User: What surface does this antibody Fv cover on its target, a helix-turn-helix protein from Hyphomicrobiales?

Target: MEAFKLTSPNEILEALAKRMKDRRISANLTQKELAARSGVPYASVRQLETNGKGSLLAAIKLAYALDAEDGFETLFDTKTPRSIEDVIDKPKRKRVR

Starting Fv: VH: QVQLQQSDAELVKPGASVKISCKASGYNTTGFAMHWVKQKPEQGLEWIGYIRISDGKTKYNEKFKGKATLTADKSSSTAYMQLNSLTSEDSAVYFCKMRVLGYWGQGTTLTVSS VL: DIVMTQSQKFMSTSLGNRVSVTCKASQNIENMLAWFQQKPGQSPKTLIYSASNRESGVPDRFTGSGSGTDFTLTINNVQSEDLAEYFCQQTFTKSGTFGGGTKLEIK

Computed backbone of the complex, before any changes:
């Protein structure tokens, strides 16, 4: 039964590290090559991939280098509609005066 | 090893259009962007924009909106840049590059001459 | 936009000498600067990333230094094959602006 897991912050961190590693490998890059292209030190790339530890800025720089920054650009958005009209036209549960 | 092979040099007249190609080989292009850069003597290198070959997403330097149009063919892993309404200011060497890999194409020299 | 300035367009030196190529950023870019070498008729090649880290296969005589706004590429023991143009590029933003370049001549 694999359908419904409550995901802890550490589990999210580990999944992000794995996805970053997988994307680096699919780009045919070593950790050293990714460090060179991102401007993040090699040791920091290794640490992020191994245990997810590092600064938020380092993670964003790596995402930029892997053309994956779109996820960070929307991360704390509530929704990304196709247009503002999609948001405006939808009825809300809240009372509008 | 990644290779970026660009189309041959072009000699064209003012007012014409040209389409420069950049074929990526030895590389999985899914989700990665191809960048285009202009190099003129004395003016250095100037970023034109990028295209993500997998889905056609583009972004342009404001200076090149209307001048350059970026397209891609996913099946051949080829990016294209069309330059319109050519003037002598468009004479330059144009490079494609993969920012992720740091590899550059060999460059395509465009000469716009009356 | 972040402006990258290489104040010297041309430099001339002799074999075995040391030269320094400078690059200034219009704002703080931390260590997010790359140095490239472009030999005549060739595409650029990466020499230095993150201001001070040598790309694989680049000789030890190439060193980068600086942070913030002021950056230097130093070439020790200049060799004949170092005849090239040297560019900096900020890697702080995705549009990655370039310096104007510095051409190195070898007497």
């Amino acid at each position: 039964m694999e359908a419904f897991k409550l995901t802890s912050p550490n589990e999210i961190l580990e999944a992000l590290a794995k996805r970053m590693k997988d994307r680096r490998i699919s780009a045919n890059l070593t950790q050293k090559e990714l460090a060179a292209r991102s401007g993040v030190p090699y040791a920091s790339v290794r640490q992020l991939e191994t245990n997810g530890k590092g600064s938020l800025l380092a993670a964003i720089k790596l995402a930029y280098a892997l053309d994956a920054e779109d996820g960070f650009e929307t991360l704390f958005d509530t929704k990304t509609p196709r247009s503002i009209e999609d948001v405006i036209d939808k009825p809300k549960r809240k009372r509008v005066r | 090893q990644v290779q970026l092979q660009q189309s041959d040099a072009e000699l064209v007249k003012p007012g014409a259009s040209v389409k420069i190609s950049c074929k990526a080989s030895g590389y999985n292009t899914t989700g990665f962007a191809m960048h285009w850069v202009k190099q003129k003597p004395e003016q250095g290198l100037e970023w034109i924009g990028y295209i993500r070959i997998s889905d056609g997403k583009t972004k342009y330097n404001e200076k090149f909106k209307g001048k350059a149009t970026l397209t891609a063919d996913k099946s051949s892993s080829t990016a294209y840049m069309q330059l319109n309404s050519l003037t002598s200011e468009d004479s330059a060497v144009y490079f494609c590059k993969m920012r992720v890999l740091g590899y550059w194409g060999q460059g395509t020299t465009l000469t716009v001459s009356s | 936009d972040i402006v990258m300035t290489q104040s010297q367009k041309f430099m001339s030196t002799s074999l075995g000498n040391r030269v320094s190529v400078t690059c200034k950023a219009s704002q703080n870019i931390e260590n997010m600067l790359a140095w490239f070498q472009q030999k005549p008729g060739q595409s650029p090649k990466t020499l230095i990333y993150s201001a001070s880290n040598r790309e694989s296969g680049v000789p030890d005589r190439f060193t980068g230094s600086g942070s913030g706004t002021d950056f230097t590429l130093t070439i020790n023991n200049v060799q004949s094959e170092d005849l090239a143009e040297y560019f900096c590029q900020q890697t702080f933003t995705k549009s990655g602006t370039f310096g104007g370049g510095t051409k190195l001549e070898i007497k």

Expert: It covers a mostly helical patch, where small and nonpolar residues lie between arginines and an acidic stretch. Structures here are computed, and so is every verdict on binding; nothing is measured. H: and L: mark the heavy and light chains, each numbered sequentially, and unprefixed residues are the target's. The parent is the best design so far.

User: L:N53Y changes a CDR-L2 asparagine with no steady target contact. True or false: this mutant is predicted to bind less tightly than the parent.

Expert: False; it is predicted to bind more tightly and becomes the parent. L:Tyr53 rests against Ala36, and H:Leu101 gains contact with Ala27. A broad ring probably covers the small alanine well.

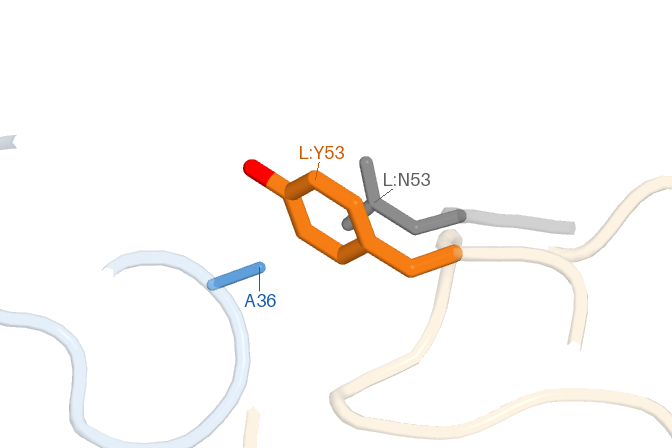
L:N53Y beside Ala36, with the old binder overlaid on the new pose (old side chain gray, new orange, target blue). Only one of the repeated predictions is pictured each time, with dashes for its possible hydrogen bonds; some don't hold up in repeat predictions, and the text doesn't count them.

User: Take H:F32L + H:Y50T + L:E55A. In CDR-H1, H:Phe32 lies against Arg23, Ser26, Ala27 and Asp67; H:Tyr50 has no steady contact; L:Glu55 pairs with Arg37. Is predicted binding up, down or flat?

Expert: Far down. The mutant has no reliable pose, so its contacts cannot be read. Losing the ring or the salt bridge could matter, but the changes cannot be separated.

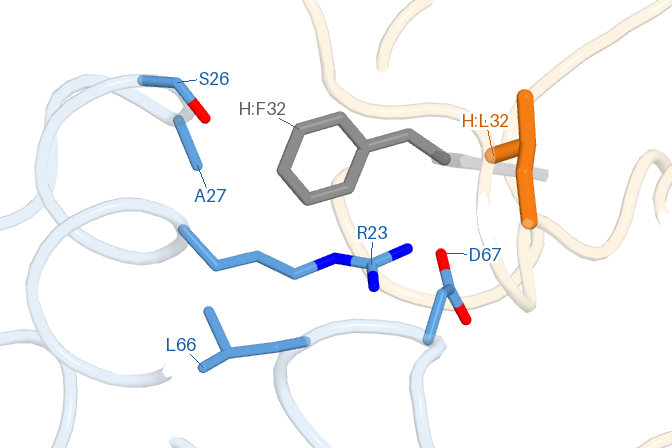
H:F32L with Arg23, Ser26, Ala27, Leu66 and Asp67.

User: In CDR-L1, L:Met32 only grazes Arg37, Ser38 and Gly39. Does L:M32R give better predicted affinity?

Expert: No, about equal, so the parent stays. The arginine hydrogen-bonds to the Arg37 backbone, perhaps too exposed a bond to add much.

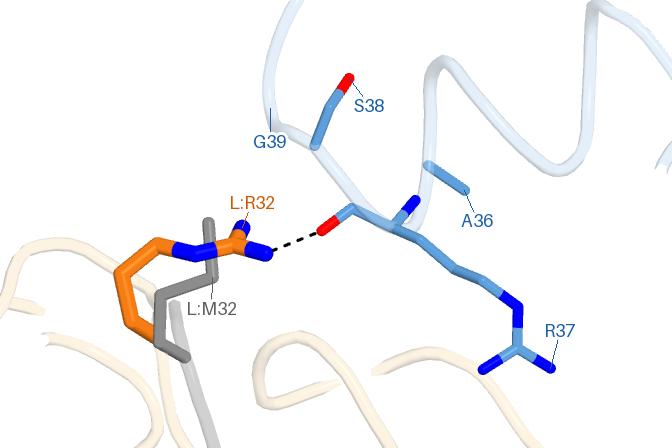
L:M32R with Ala36, Arg37, Ser38 and Gly39.

User: Consider H:G31W + L:Y49H + L:K94N. The H:Gly31 backbone bonds to Arg23, framework L:Tyr49 touches Ala36 and Arg37, and CDR-L3's L:Lys94 touches Tyr64 and pairs with Asp67 and Glu69. Is the modelled binder stronger or weaker?

Expert: Weaker. The tryptophan leans on Arg23 without the backbone bond, and the histidine keeps the tyrosine's partners. The asparagine touches Tyr64 and hydrogen-bonds to Glu69 but forms no salt bridges. That lost charge is a plausible cause, though not isolated.

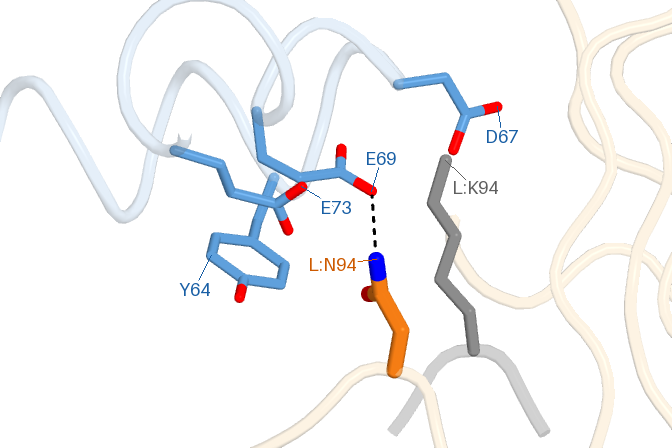
L:K94N with Tyr64, Asp67, Glu69 and Glu73.

User: L:T93I changes a CDR-L3 threonine that just brushes Tyr64. True or false: predicted binding is looser.

Expert: False; it is roughly equal, and the parent stays. The isoleucine makes no lasting contact, so this position seems to contribute little.

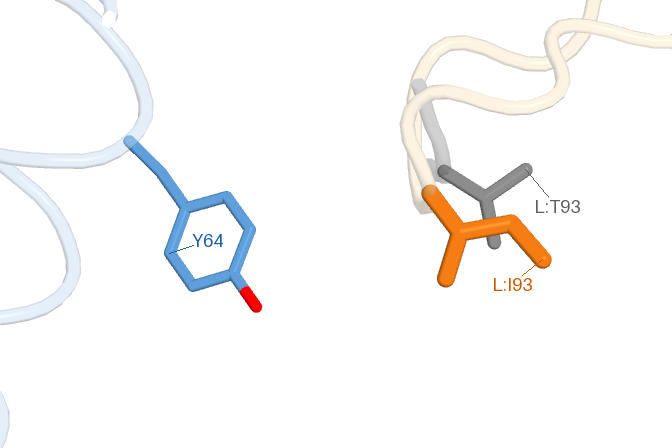
L:T93I near Tyr64.

User: L:Y53T replaces the ring resting on Ala36. Up, down or flat in the prediction?

Expert: Down. Threonine still touches Ala36, but H:Phe32 loses Ser26. Merely reaching the alanine seems insufficient; a larger face probably covers it better.

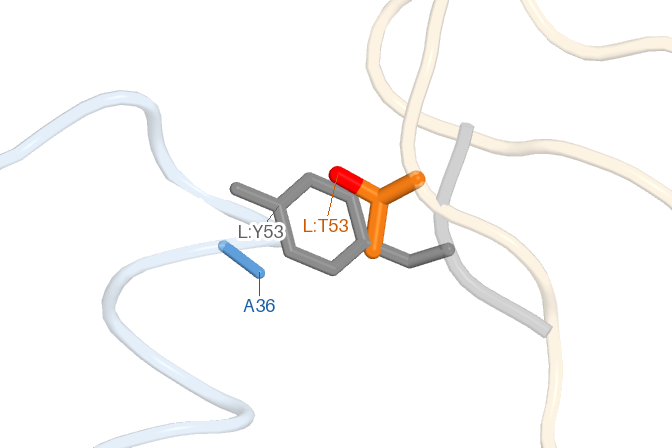
L:Y53T beside Ala36.

User: In CDR-H2, H:Lys57 forms a salt bridge with Asp70. Does H:K57R improve computed affinity?

Expert: No, it is about equal, and the lysine stays. Arginine keeps the bridge and also lies against Asp70, suggesting that either positive side chain serves.

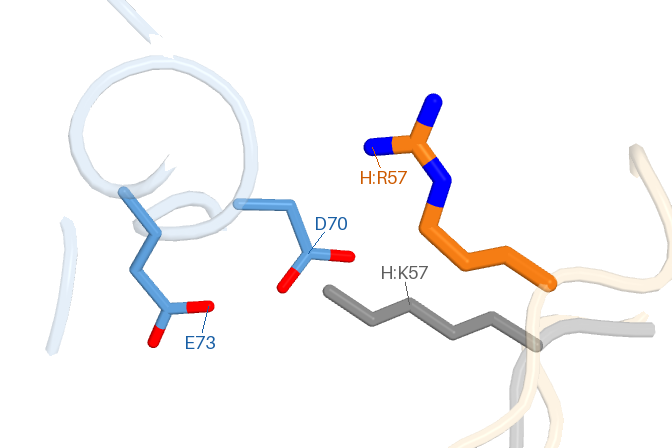
H:K57R with Asp70 and Glu73.

User: Take H:G31R + H:R99Y + L:K94V. H:Gly31 bonds to Arg23, CDR-H3's H:Arg99 to Asp67 and the Tyr64 backbone, and L:Lys94 pairs with Asp67 and Glu69. Stronger or weaker, as modelled?

Expert: Much weaker, and the pose shifts. H:Arg31 keeps the backbone bond and reaches Ser26, but puts positive charge near Arg23. The tyrosine only grazes Arg37 and the valine holds nothing, though H:Arg52 gains a bond to the Asp67 backbone. Removing two positive partners of the acidic stretch probably hurts, but no single change can be blamed.

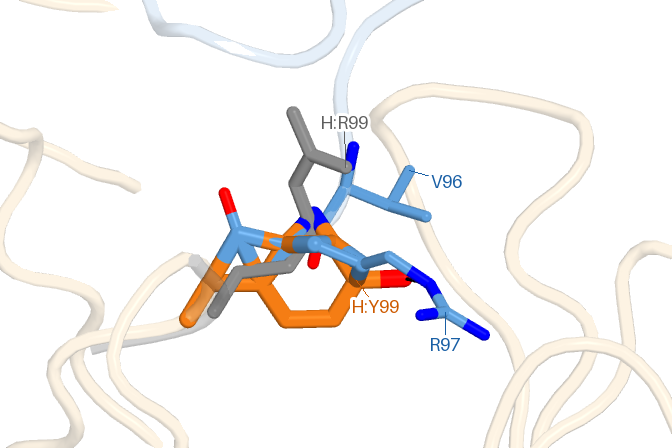
H:R99Y with target Val96 and Arg97, the old binder overlaid on the new pose.

User: H:A33L changes a CDR-H1 residue whose backbone bonds to Asp67. True or false: the mutant is expected to bind less tightly.

Expert: False; it is expected to bind more tightly and becomes the parent. Leucine keeps that bond and adds side-chain contact with Asp67, probably filling spare room. L:Lys94 gains a bond to the Tyr64 backbone, while H:Arg99 releases Tyr64 and Asp67, and L:Tyr49 leaves Ala36.

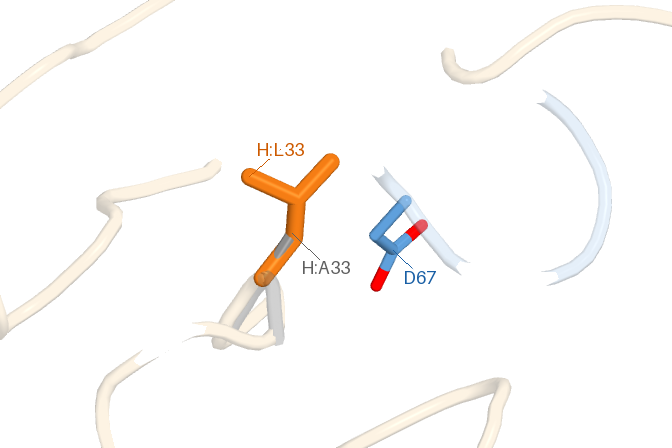
H:A33L beside Asp67.

User: In CDR-L2, L:Ser50 hydrogen-bonds to the Ala36 backbone. Does L:S50V send predicted binding up, down or leave it flat?

Expert: Sharply down. Valine presses against Ala36 and Arg37 but has no hydroxyl to make the bond. The spot seems to need a small polar group.

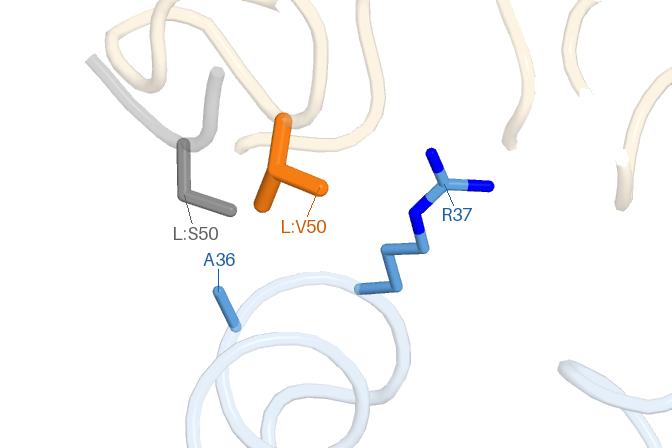
L:S50V with Ala36 and Arg37.

User: H:Phe32 now spans Arg23, Ser26, Ala27 and Leu66. Does H:F32H give better modelled affinity?

Expert: No, far poorer. Histidine keeps only Ala27, and salt bridges regained elsewhere, H:Arg99 to Asp67 and L:Glu30 to Lys61, do not compensate. Its smaller, more polar ring probably fills this site badly.

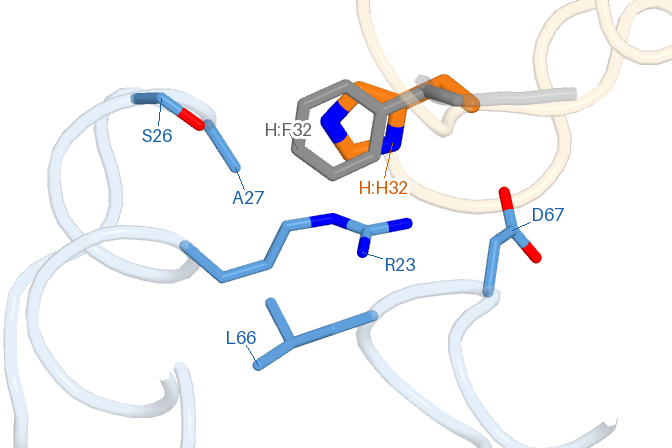
H:F32H with Arg23, Ser26, Ala27, Leu66 and Asp67.

User: H:V100R changes the CDR-H3 valine lying against Leu66 and Asp67. Is the predicted binder stronger or weaker?

Expert: Weaker. Arginine pairs with Asp67, touches Ala65 and bonds to Arg37 and the Tyr64 backbone. However, the Leu66 contact goes, L:Lys94 loses its bonds to Tyr64, and H:Phe32 loses Ser26. Compact nonpolar contact seems worth more here than added polar links.

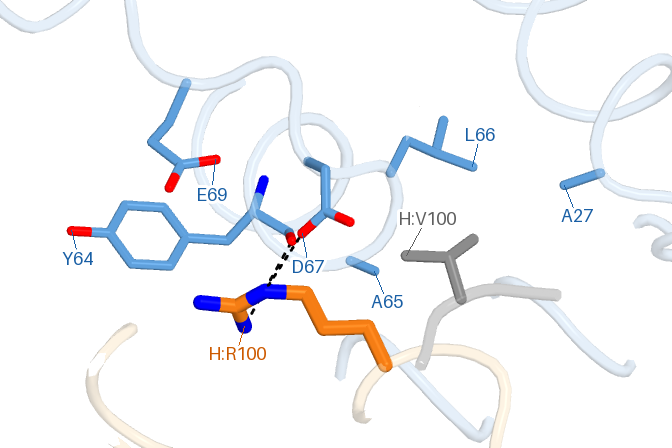
H:V100R with Ala27, Tyr64, Ala65, Leu66, Asp67 and Glu69.

User: H:R52S replaces a CDR-H2 arginine paired with Asp70. True or false: computed binding is looser.

Expert: True, much looser. Serine makes no steady contact, and H:Lys57 also loses its bridge to Asp70, although H:Arg99 regains Tyr64 and Asp67. The arginine probably anchors this loop to the acidic stretch.

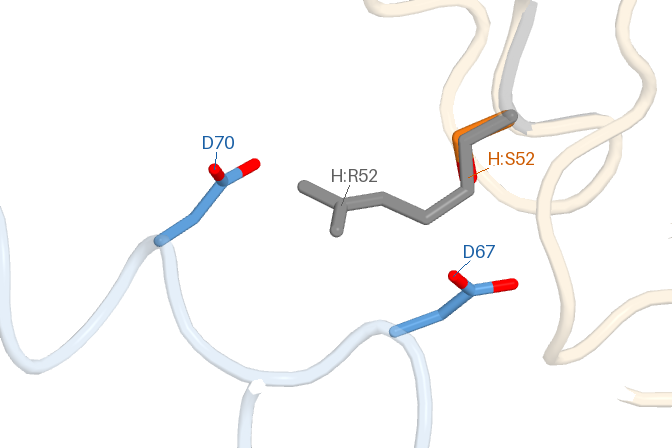
H:R52S with Asp67 and Asp70.

User: Consider H:G31L + H:D55N + H:G102D. H:Gly31 has its backbone bond to Arg23; the other two, in CDR-H2 and CDR-H3, lack steady contacts. Is the prediction up, down or flat?

Expert: Up, and this mutant becomes the parent. H:Leu31 keeps the bond, H:Asn55 grazes Asp70, and H:Asp102 has no steady partner. H:Lys57 gains a salt bridge with Glu73, and H:Arg52 bonds to the Asp67 backbone, though it nears the like-charged Arg23. Removing a negative charge near Asp70 may help, but the credit cannot be divided.

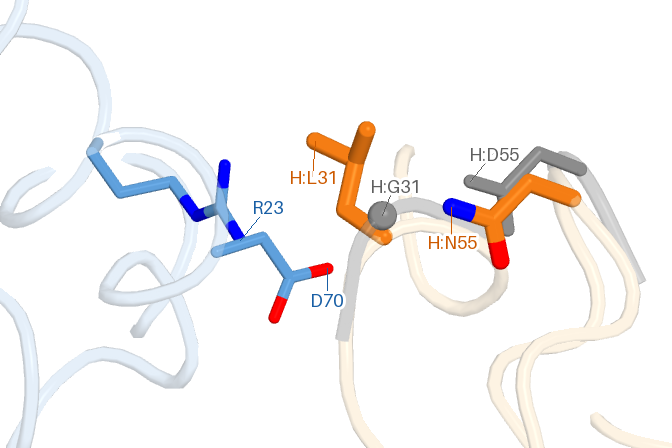
H:G31L + H:D55N with Arg23 and Asp70.

User: Take H:F32A + H:L33T + L:M32G. H:Phe32 touches Arg23, Ser26, Ala27, Leu66 and Asp67; H:Leu33 holds Asp67; L:Met32 skims Arg37 through Gly39. Is predicted affinity better?

Expert: No, far poorer, with a shifted pose. Alanine only brushes Asp67, threonine adds a hydrogen bond to it, and glycine makes no steady contact. H:Val100 loses Leu66 and H:Leu101 loses Ala27. The missing ring is a likely contributor, given the histidine result.

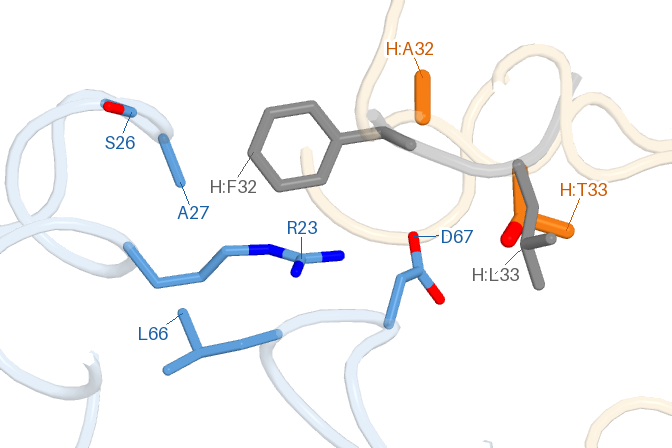
H:F32A + H:L33T with Arg23, Ser26, Ala27, Leu66 and Asp67.

User: H:F32Q + H:L33M + L:Y53L changes those same heavy-chain residues and the ring on Ala36. Stronger or weaker, by prediction?

Expert: Much weaker. Methionine and leucine keep their predecessors' contacts, but glutamine merely skims Ala27, Leu66 and Asp67. H:Asn28 loses its bond to Ser26, and H:Leu101 leaves Ala27. Suspicion again falls on losing H:Phe32, though the other changes may contribute.

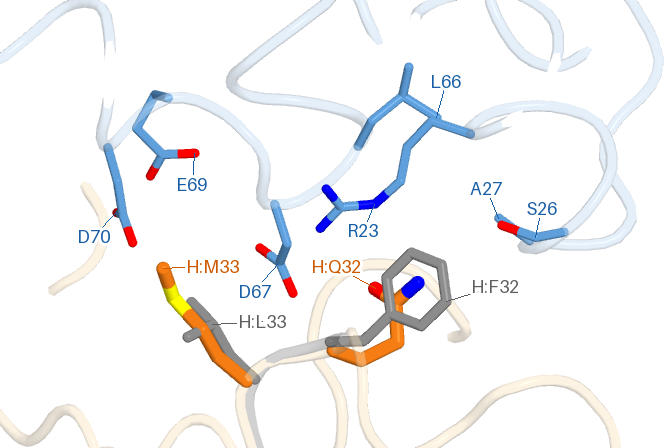
H:F32Q + H:L33M with Arg23, Ser26, Ala27, Leu66, Asp67, Glu69 and Asp70.

User: L:Y53F removes the hydroxyl from the ring against Ala36. True or false: modelled binding is looser.

Expert: False; it is about equal, and the tyrosine stays. Phenylalanine keeps the Ala36 contact, so the ring appears to matter more than the hydroxyl.

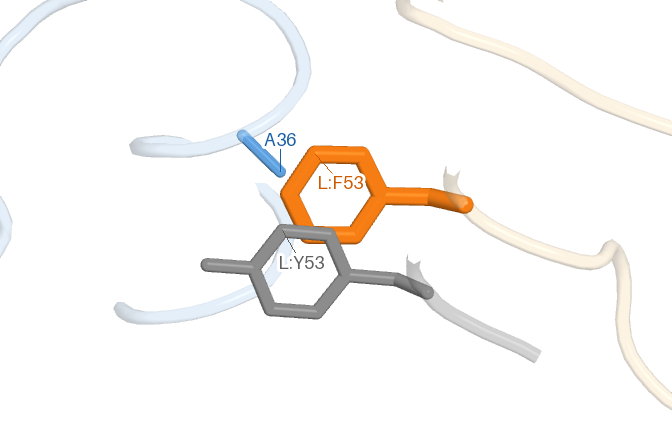
L:Y53F beside Ala36.

User: H:L31K changes the residue whose backbone bonds to Arg23. Up, down or flat for expected binding?

Expert: Flat, so the leucine stays. The bond persists, although H:Phe32 loses Asp67. A contact made through the backbone plausibly tolerates either side chain.

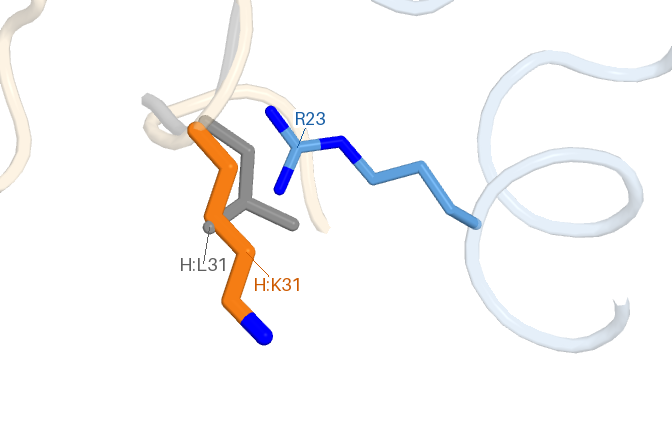
H:L31K beside Arg23.

User: Which design is best overall, and what does this target want?

Expert: The best carries L:N53Y + H:A33L + H:G31L + H:D55N + H:G102D. It is predicted to bind far better than the start, with a confidently modelled interface.

Final Fv: VH: QVQLQQSDAELVKPGASVKISCKASGYNTTLFLMHWVKQKPEQGLEWIGYIRISNGKTKYNEKFKGKATLTADKSSSTAYMQLNSLTSEDSAVYFCKMRVLDYWGQGTTLTVSS VL: DIVMTQSQKFMSTSLGNRVSVTCKASQNIENMLAWFQQKPGQSPKTLIYSASYRESGVPDRFTGSGSGTDFTLTINNVQSEDLAEYFCQQTFTKSGTFGGGTKLEIK

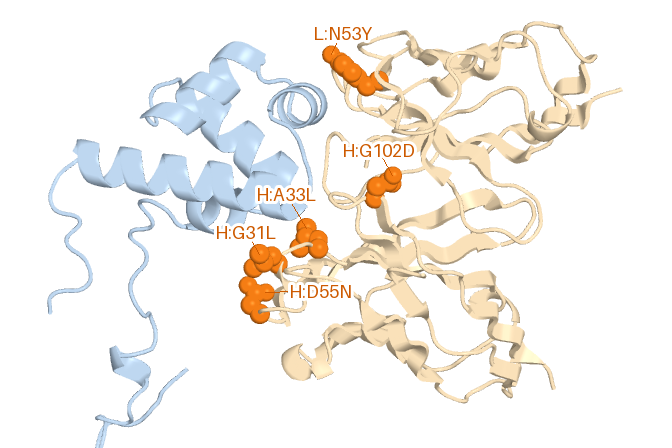
The final complex, target pale blue and binder pale orange, with side chains that differ from the start as orange spheres.

The predictions favor a nonpolar center: H:Phe32 across Arg23, Ser26, Ala27 and Leu66, H:Leu33 against Asp67, and compact H:Val100 on Leu66. Around it they favor positive partners for the acidic stretch, above all H:Arg52 at Asp70, with lysine or arginine at H:57 and probably L:Lys94 at Asp67 and Glu69. Ala36 suits an aromatic ring at L:53 and the small hydrogen-bonding L:Ser50, while H:31, L:32 and L:93 show some tolerance.

They argue against a smaller or more polar residue at H:32, valine at L:50, threonine at L:53, arginine at H:100, and stripping away the positive charges that face the acidic stretch.